The target is a DUF3244 domain-containing protein from Geobacter.

Target sequence: MNTWIKWLPVFLLTIGLATGQAAMAATAWVSVPSTPDISGKVTITGGNLATGSQVTVQIVDPNGTATRQVETADNSGAIRVEFLPGMPGGYLVTVIDQGGNEIGKGSFGYSK

Starting nanobody, numbered sequentially along the chain: EVQLVESGGGLVQAGGSLRLSCVASGILTDNNILAWYRQPPGNERDWVATIYGDMTVYADSVKGRFTVSRDNAKNTLYLQMNSLEPEDTATYYCWDLGRKIWGQGTLVTVSS

Predicted complex (target, then binder):
């Protein structure tokens, strides 16, 4: 049985409008904290995105379950996603634009 | 059917180092999410580290001391353990998340 199929399908669907992607890749950023804060949450941020552009924030938990959230960059070109990890282990974060291009990635660990 | 076989465990003095290997009988690629877990005597299995492509993430208790890596050409996952402490004593297991398979484990004993 093929048990690994996560966010890769999103990455493989790369049909993008050309010009905006190149500019965003040069200046856009994503920040993923390495561990939850004192309240137990992880706040994923990004910036220098085109105002109003949409990105997908994918988080893969230690069991391989993917959570995907579509976020829209605000007037400052920023995004912010809060996530509460439920199980100990490593979490994998990927932020992907509408063209399927990876804007940024990171990981965090949750230890009990 | 894929199998994982750990090796490299043994008795080591506190402050010492060990390198564990986990050889997969099937093909490993950057798309495989692989992890190390450990089970201290009389305790539950604890997460140690995860690797996916070039992303790595570590439990707080091992950060800075342990390094996970892999060699896809050899179908092998590694755990370099430095500055070992008695609380690192455990049976260490490798885990293939996508295939949902565990190795048999290799015992590491850290003496004071």
């Amino acid at each position: 049985m093929n048990t690994w199929i996560k966010w890769l399908p999103v990455f493989l669907l790369t049909i993008g409008l050309a010009t905006g992607q190149a500019a965003m890749a040069a200046t856009a950023w994503v920040s993923v904290p390495s561990t939850p804060d004192i309240s137990g949450k992880v706040t994923i941020t990004g910036g220098n995105l085109a105002t109003g552009s949409q990105v997908t924030v994918q988080i893969v938990d230690p069991n391989g379950t993917a959570t995907r959230q579509v976020e829209t960059a605000d007037n400052s070109g920023a995004i912010r996603v809060e996530f509460l990890p439920g199980m100990p282990g490593g979490y994998l974060v990927t932020v992907i634009d509408q063209g399927g291009n990876e804007i940024g990635k990171g990981s965090f660990g949750y230890s009990k | 059917e894929v199998q994982l076989v750990e090796s490299g465990g043994g008795l080591v003095q506190a402050g010492g180092s060990l390198r564990l290997s986990c050889v997969a009988s099937g093909i490993l690629t950057d798309n495989n999410i692989l992890a190390w877990y450990r089970q201290p005597p009389g305790n539950e299995r604890d997460w140690v580290a995860t690797i996916y492509g070039d992303m790595t993430v570590y439990a707080d208790s091992v950060k800075g001391r342990f390094t996970v890596s892999r060699d896809n050409a050899k179908n092998t996952l590694y755990l370099q353990m430095n500055s070992l402490e008695p609380e690192d004593t455990a049976t260490y297991y490798c885990w293939d998340l996508g295939r949902k398979i565990w190795g048999q484990g290799t015992l590491v004993t850290v003496s004071s």

Every structure and binding outcome here is a computed prediction, untested by experiment.

## Mutant 1: I33F/G98Q

Our model estimates that I33F/G98Q diminishes binding. In the binder's CDR1, Phe33 rests against target Leu92 just as Ile33 does, while position 98 in CDR3 makes no lasting contact either way. The contacts don't explain the loss, and the starting design remains our reference.

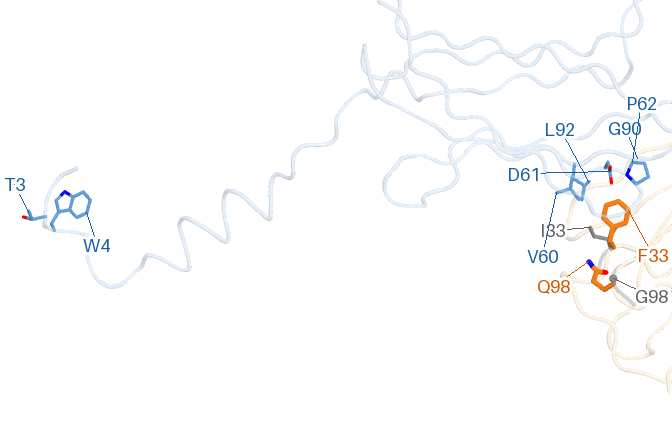
I33F/G98Q near target Val60, Pro62 and Leu92, with old side chains in gray, new ones in orange and target residues in blue. Here and below, any dashes link polar atoms that lie close in one sampled model; the discussion ignores those that don't recur across predictions.

## Mutant 2: D30S/L97A

With D30S/L97A, predicted binding comes out stronger than for the reference. Position 30 in CDR1 stays out of contact. In CDR3, Leu97 lies against target Pro62, Asn63 and Gly64, whereas Ala97 meets only Asn63, and binder Trp95 gains a hydrogen bond to the Pro62 backbone. Perhaps the smaller side chain lets the loops settle together, though D30S may contribute. This becomes the reference.

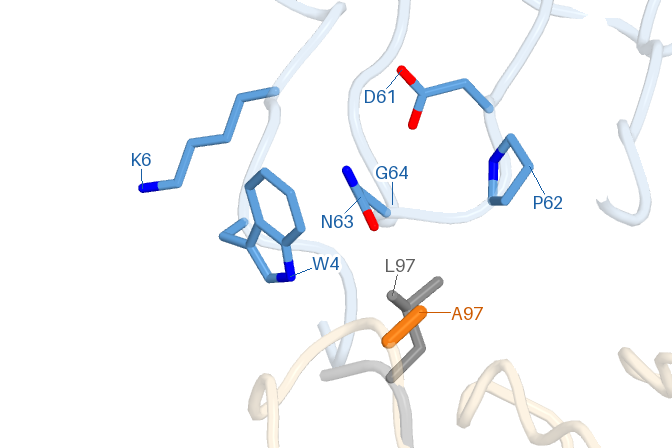
L97A beside target Pro62, Asn63 and Gly64.

## Mutant 3: V57I/K100N

Against the reference, V57I/K100N loses heavily on predicted affinity. In CDR2, Ile57 keeps valine's contacts with target Ser107 and Phe108 and adds Gly90. In CDR3, the shorter Asn100 gives up lysine's hydrogen bond to the target Asn63 backbone, and binder Trp95 now touches Pro62 without bonding to it. Those two missing bonds are the likely cost.

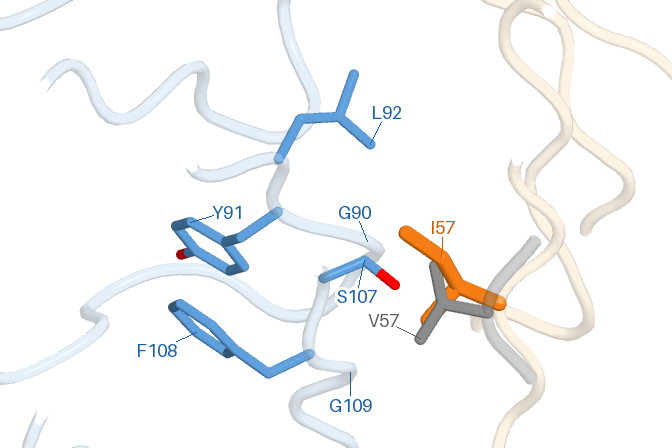
V57I beside target Gly90, Ser107 and Phe108.

## Mutant 4: G53K/T56I

G53K/T56I in the binder's CDR2 is predicted to strengthen binding. Neither Gly53 nor Lys53 holds a contact, and where Thr56 has a backbone hydrogen bond with target Ser107, Ile56 only grazes that residue. Nothing in these contacts accounts for the gain, but we carry both mutations into the new reference.

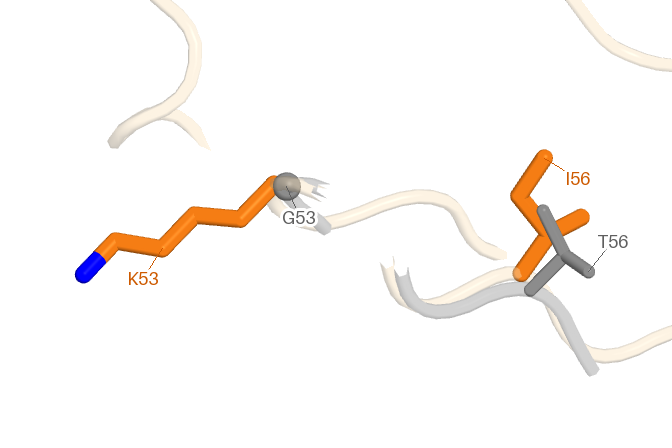
G53K/T56I, with no target residue close enough to draw.

## Mutant 5: I33F/T50E

For I33F/T50E, the predicted outcome is a large loss of affinity. In the reference, Ile33 leans on target Leu92, and Thr50 in CDR2 brushes Gly90. The mutant has no reliable docked structure, so we can't read its contacts. A bulky ring and a charge may both fit poorly against this largely nonpolar patch.

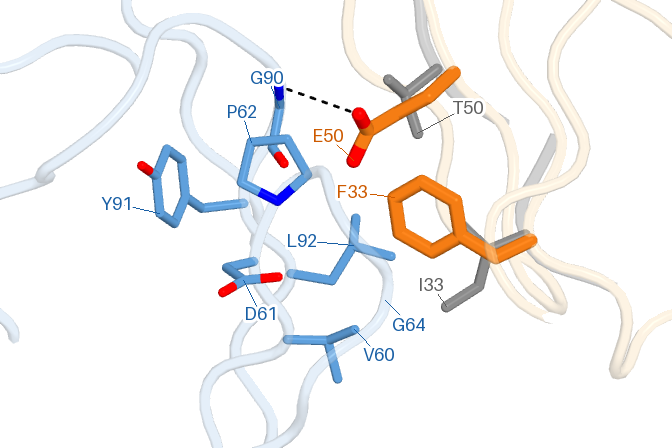
I33F/T50E near target Val60, Gly90 and Leu92.

## Mutant 6: Y52R/A97K

Our model estimates that Y52R/A97K sharply diminishes binding. Long, positive side chains replace CDR2's Tyr52, which covers target Leu92, and Ala97, which sits against target Asn63. The model can't place this binder with confidence. Charge beside the leucine or crowding at the loop could be responsible.

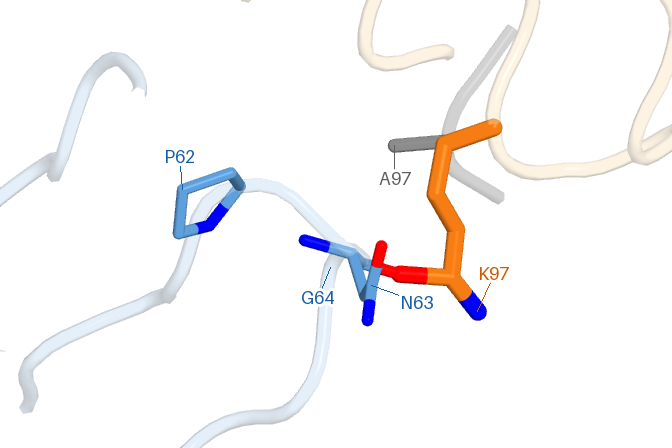
A97K beside target Pro62, Asn63 and Gly64.

## Mutant 7: M55E/A97I

With M55E/A97I, predicted binding comes out far weaker than for the reference. Met55 in CDR2 spans target Leu92, Lys105 and Gly106. Glu55 keeps only Gly106 of these and hydrogen-bonds to Ser107. Ile97 adds contact with target Pro62, but binder Trp95 loses its bond there. The new contacts apparently can't repay the lost nonpolar packing and backbone bond.

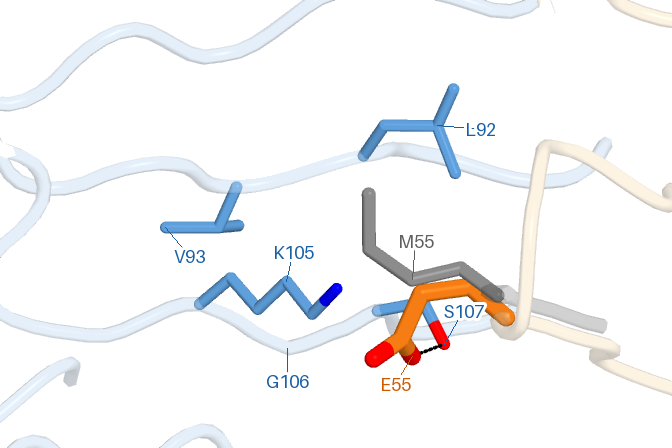
M55E among target Leu92, Lys105, Gly106 and Ser107.

## Mutant 8: A97T/K100T

Against the reference, A97T/K100T loses on predicted affinity. Thr97 meets target Asn63 as alanine does, but Thr100 lacks lysine's bond to the Asn63 backbone, and the bond from binder Trp95 to Pro62 goes too. Again, a loss accompanies the release of both CDR3 hydrogen bonds.

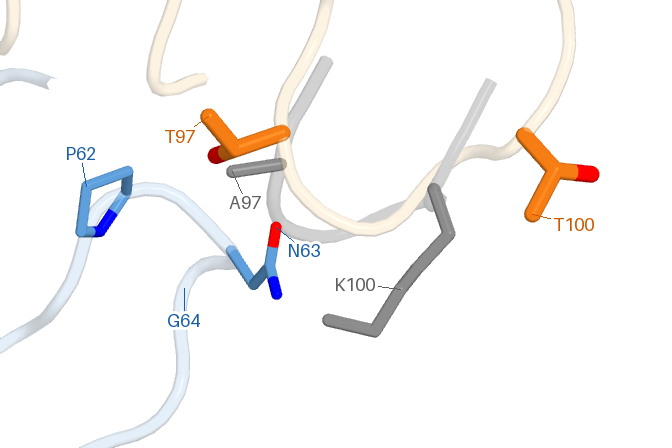
A97T/K100T near target Pro62, Asn63 and Gly64.

## Mutant 9: I33V/Y52H

I33V/Y52H in the binder is predicted to weaken binding. Both positions still touch target Leu92, but valine is smaller than isoleucine, and histidine is smaller and more polar than tyrosine. Together they probably cover the leucine less well.

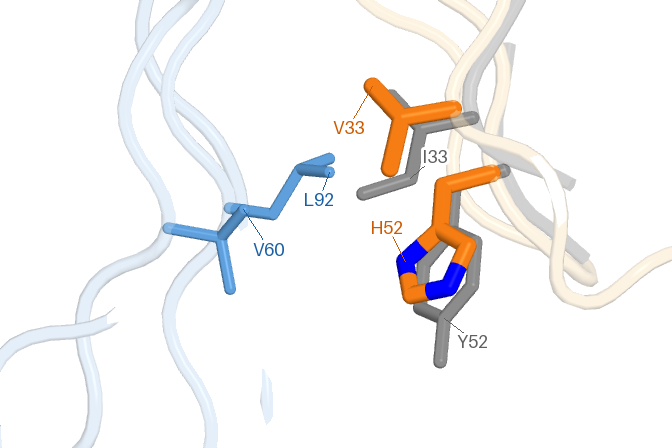
I33V/Y52H near target Val60 and Leu92.

## Mutant 10: T50V/A97L

For T50V/A97L, the predicted outcome is a steep drop in affinity. Valine removes the hydroxyl of Thr50, which skims target Gly90, and leucine restores the starting bulk beside target Asn63. No trustworthy complex emerges. The result fits a preference for alanine at 97, but we can't separate that from T50V.

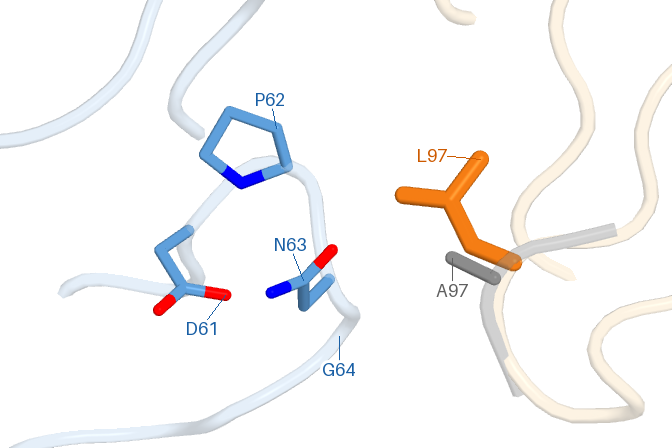
A97L beside target Pro62, Asn63 and Gly64.

## Mutant 11: Y52E/A59F

Our model estimates that Y52E/A59F diminishes binding. In CDR2, Phe59 makes fuller contact with target Ser111 than alanine does. Glu52 still reaches target Leu92, but it offers a carboxylate in place of an aromatic ring, plausibly a poor trade beside a hydrophobic side chain.

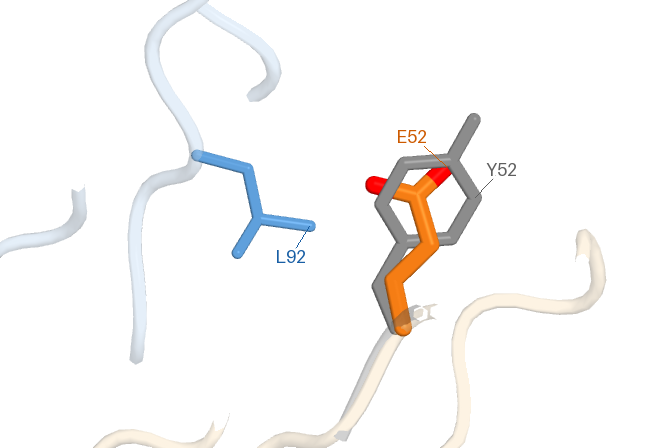
Y52E beside target Leu92.

## Mutant 12: Y52W/M55V

With Y52W/M55V, predicted binding comes out weaker than for the reference. Trp52 keeps tyrosine's contact with target Leu92. Where Met55 lies snugly across target Leu92, Lys105 and Gly106, Val55 only skims Leu92, Lys105 and Ser107. That suggests position 55 needs reach as well as nonpolar character, although tryptophan may share the blame.

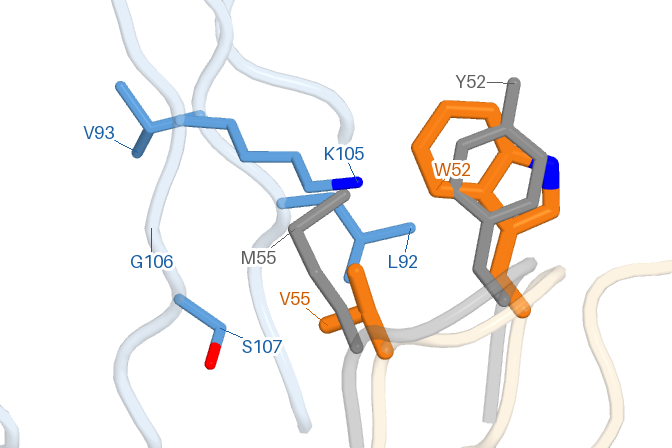
Y52W/M55V near target Leu92, Lys105, Gly106 and Ser107.

## Mutant 13: Y52F/V57I

Against the reference, Y52F/V57I roughly ties on predicted affinity, so the reference stays. Phe52 still covers target Leu92, suggesting that tyrosine's hydroxyl is dispensable. Ile57 again adds target Gly90 to Ser107 and Phe108. Seeing it tolerated here points toward K100N as the trouble in mutant 3.

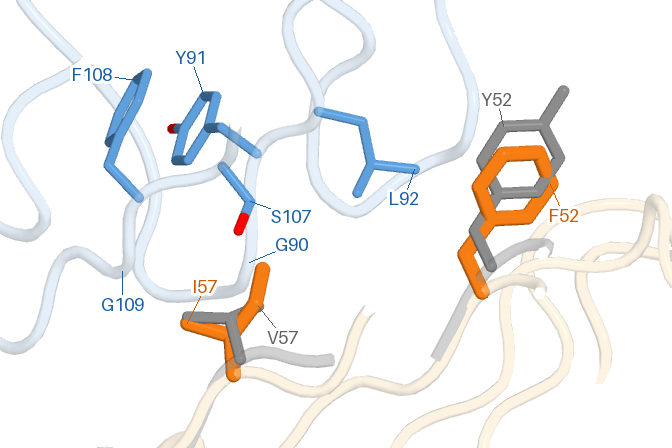
Y52F/V57I near target Gly90, Leu92, Ser107 and Phe108.

## Mutant 14: V57Q/K100Y

V57Q/K100Y in the binder is predicted to weaken binding greatly. It puts a polar amide where Val57 meets target Ser107 and Phe108, and removes the lysine that bonds to the target Asn63 backbone. Either could matter, but the mutant's placement is too uncertain to show new contacts.

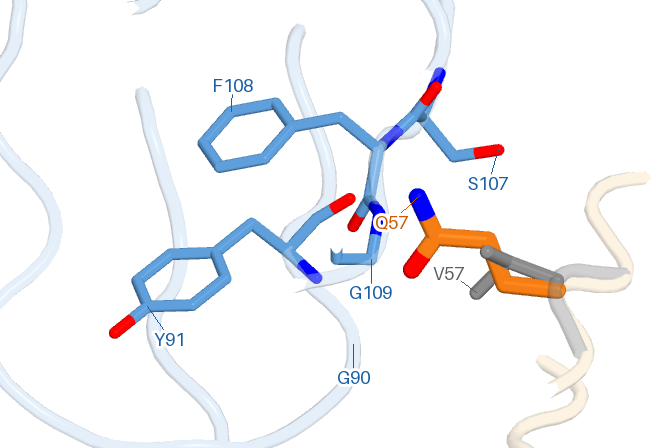
V57Q near target Ser107 and Phe108, with the mutant laid onto the earlier design's pose.

## Mutant 15: G98T

For G98T, the predicted outcome is a gain of affinity. Neither residue holds a contact with the target, so the cause is unclear. Threonine might steady CDR3, though glutamine here came with a loss when paired with I33F. G98T joins the reference.

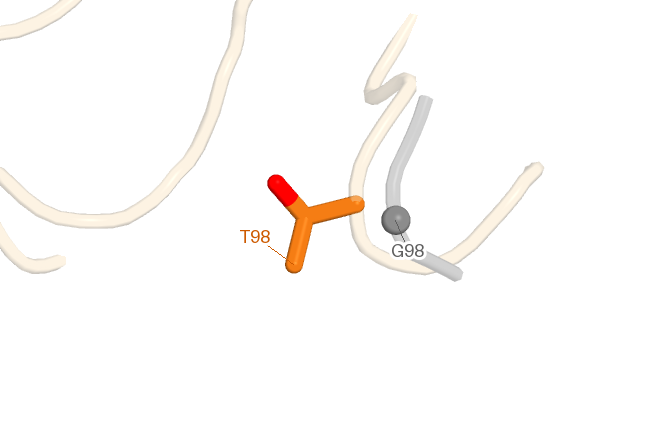
G98T, with no target residue near enough to show.

## Mutant 16: D54W

Our model estimates that D54W greatly diminishes binding. Asp54 in CDR2 forms a salt bridge with target Lys105, whereas Trp54 merely lies against it. Binder Trp47 gains contact with target Tyr110, while Val57 loses Ser107. This single mutation suggests that bulk is no substitute for the charge pair.

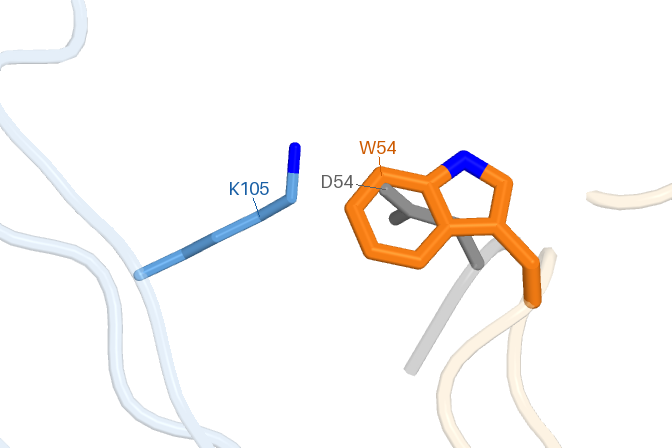
D54W beside target Lys105.

## Mutant 17: T29V/N31I

With T29V/N31I, predicted binding comes out about equal to the reference. Neither CDR1 position engages the target before or after, so the added nonpolar surface apparently finds no partner. We keep the reference.

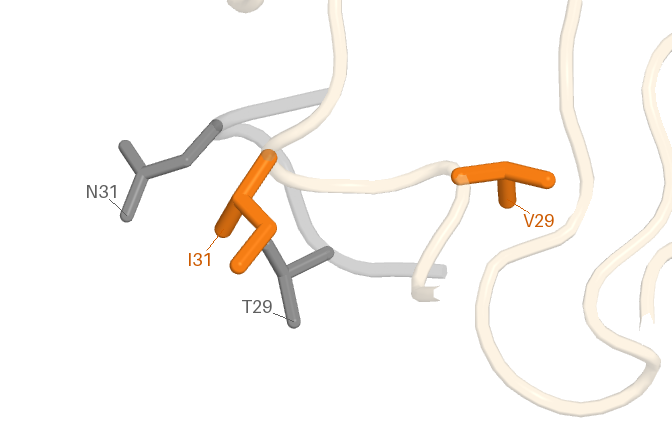
T29V/N31I, with the old binder laid onto the new pose and no target residue close enough to draw.

## Mutant 18: A97N

Against the reference, A97N loses badly on predicted affinity. Ala97 now only brushes target Pro62, Asn63 and Gly64. Asn97 makes a hydrogen bond to the Gly64 backbone, but binder Trp95 loses its own to Pro62. As with isoleucine and threonine here, a larger side chain seems to displace a more useful interaction.

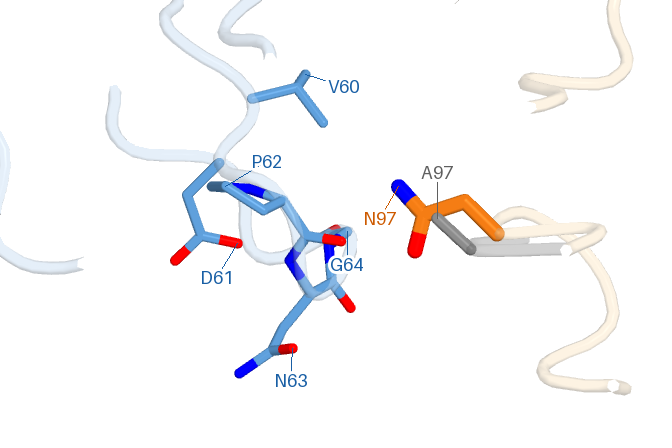
A97N beside target Pro62, Asn63 and Gly64.

## What this target wants

The best design is mutant 15, carrying D30S/G53K/T56I/L97A/G98T. Its interface is modelled with confidence, and its predicted binding is far better than the starting nanobody's.

Final sequence: EVQLVESGGGLVQAGGSLRLSCVASGILTSNNILAWYRQPPGNERDWVATIYKDMIVYADSVKGRFTVSRDNAKNTLYLQMNSLEPEDTATYYCWDATRKIWGQGTLVTVSS

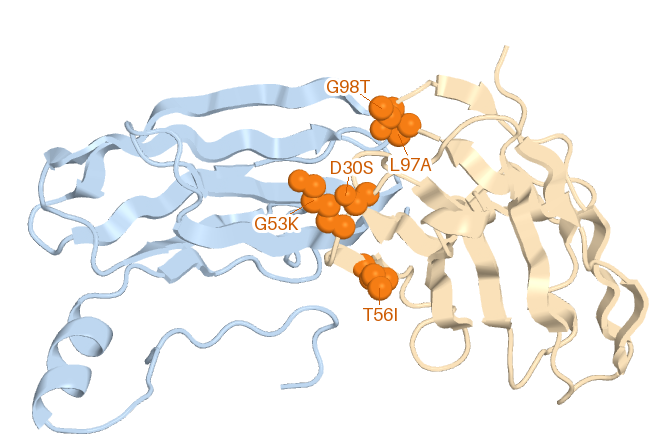
The final complex, with the target in pale blue, the binder in pale orange and side chains changed from the start as orange spheres.

The predictions favor nonpolar cover for the target's strands. Around target Leu92, that means binder Ile33, tyrosine or phenylalanine at 52, and the long, flexible Met55. Valine or isoleucine at 57 suits target Ser107 and Phe108. Framework Trp47, never varied, lies over target Gly89, Gly90 and Gly109. Beside this patch, binder Asp54 supplies a negative partner for target Lys105.

At the target's Pro62 to Gly64 loop, the predictions favor backbone hydrogen bonds from binder Trp95 and Lys100, with a small alanine at 97. Binder Ser30, Lys53, Ile56 and Thr98 come with predicted gains despite little or no contact, and only Thr98 is tested alone.

Most mutations come in pairs, so individual preferences remain inferences. Still, the predictions argue against enlarging 97, replacing Asp54 or Lys100, shortening 55, or putting charge against target Leu92. A new contact seems a poor bargain when it costs one of these salt bridges or CDR3 hydrogen bonds.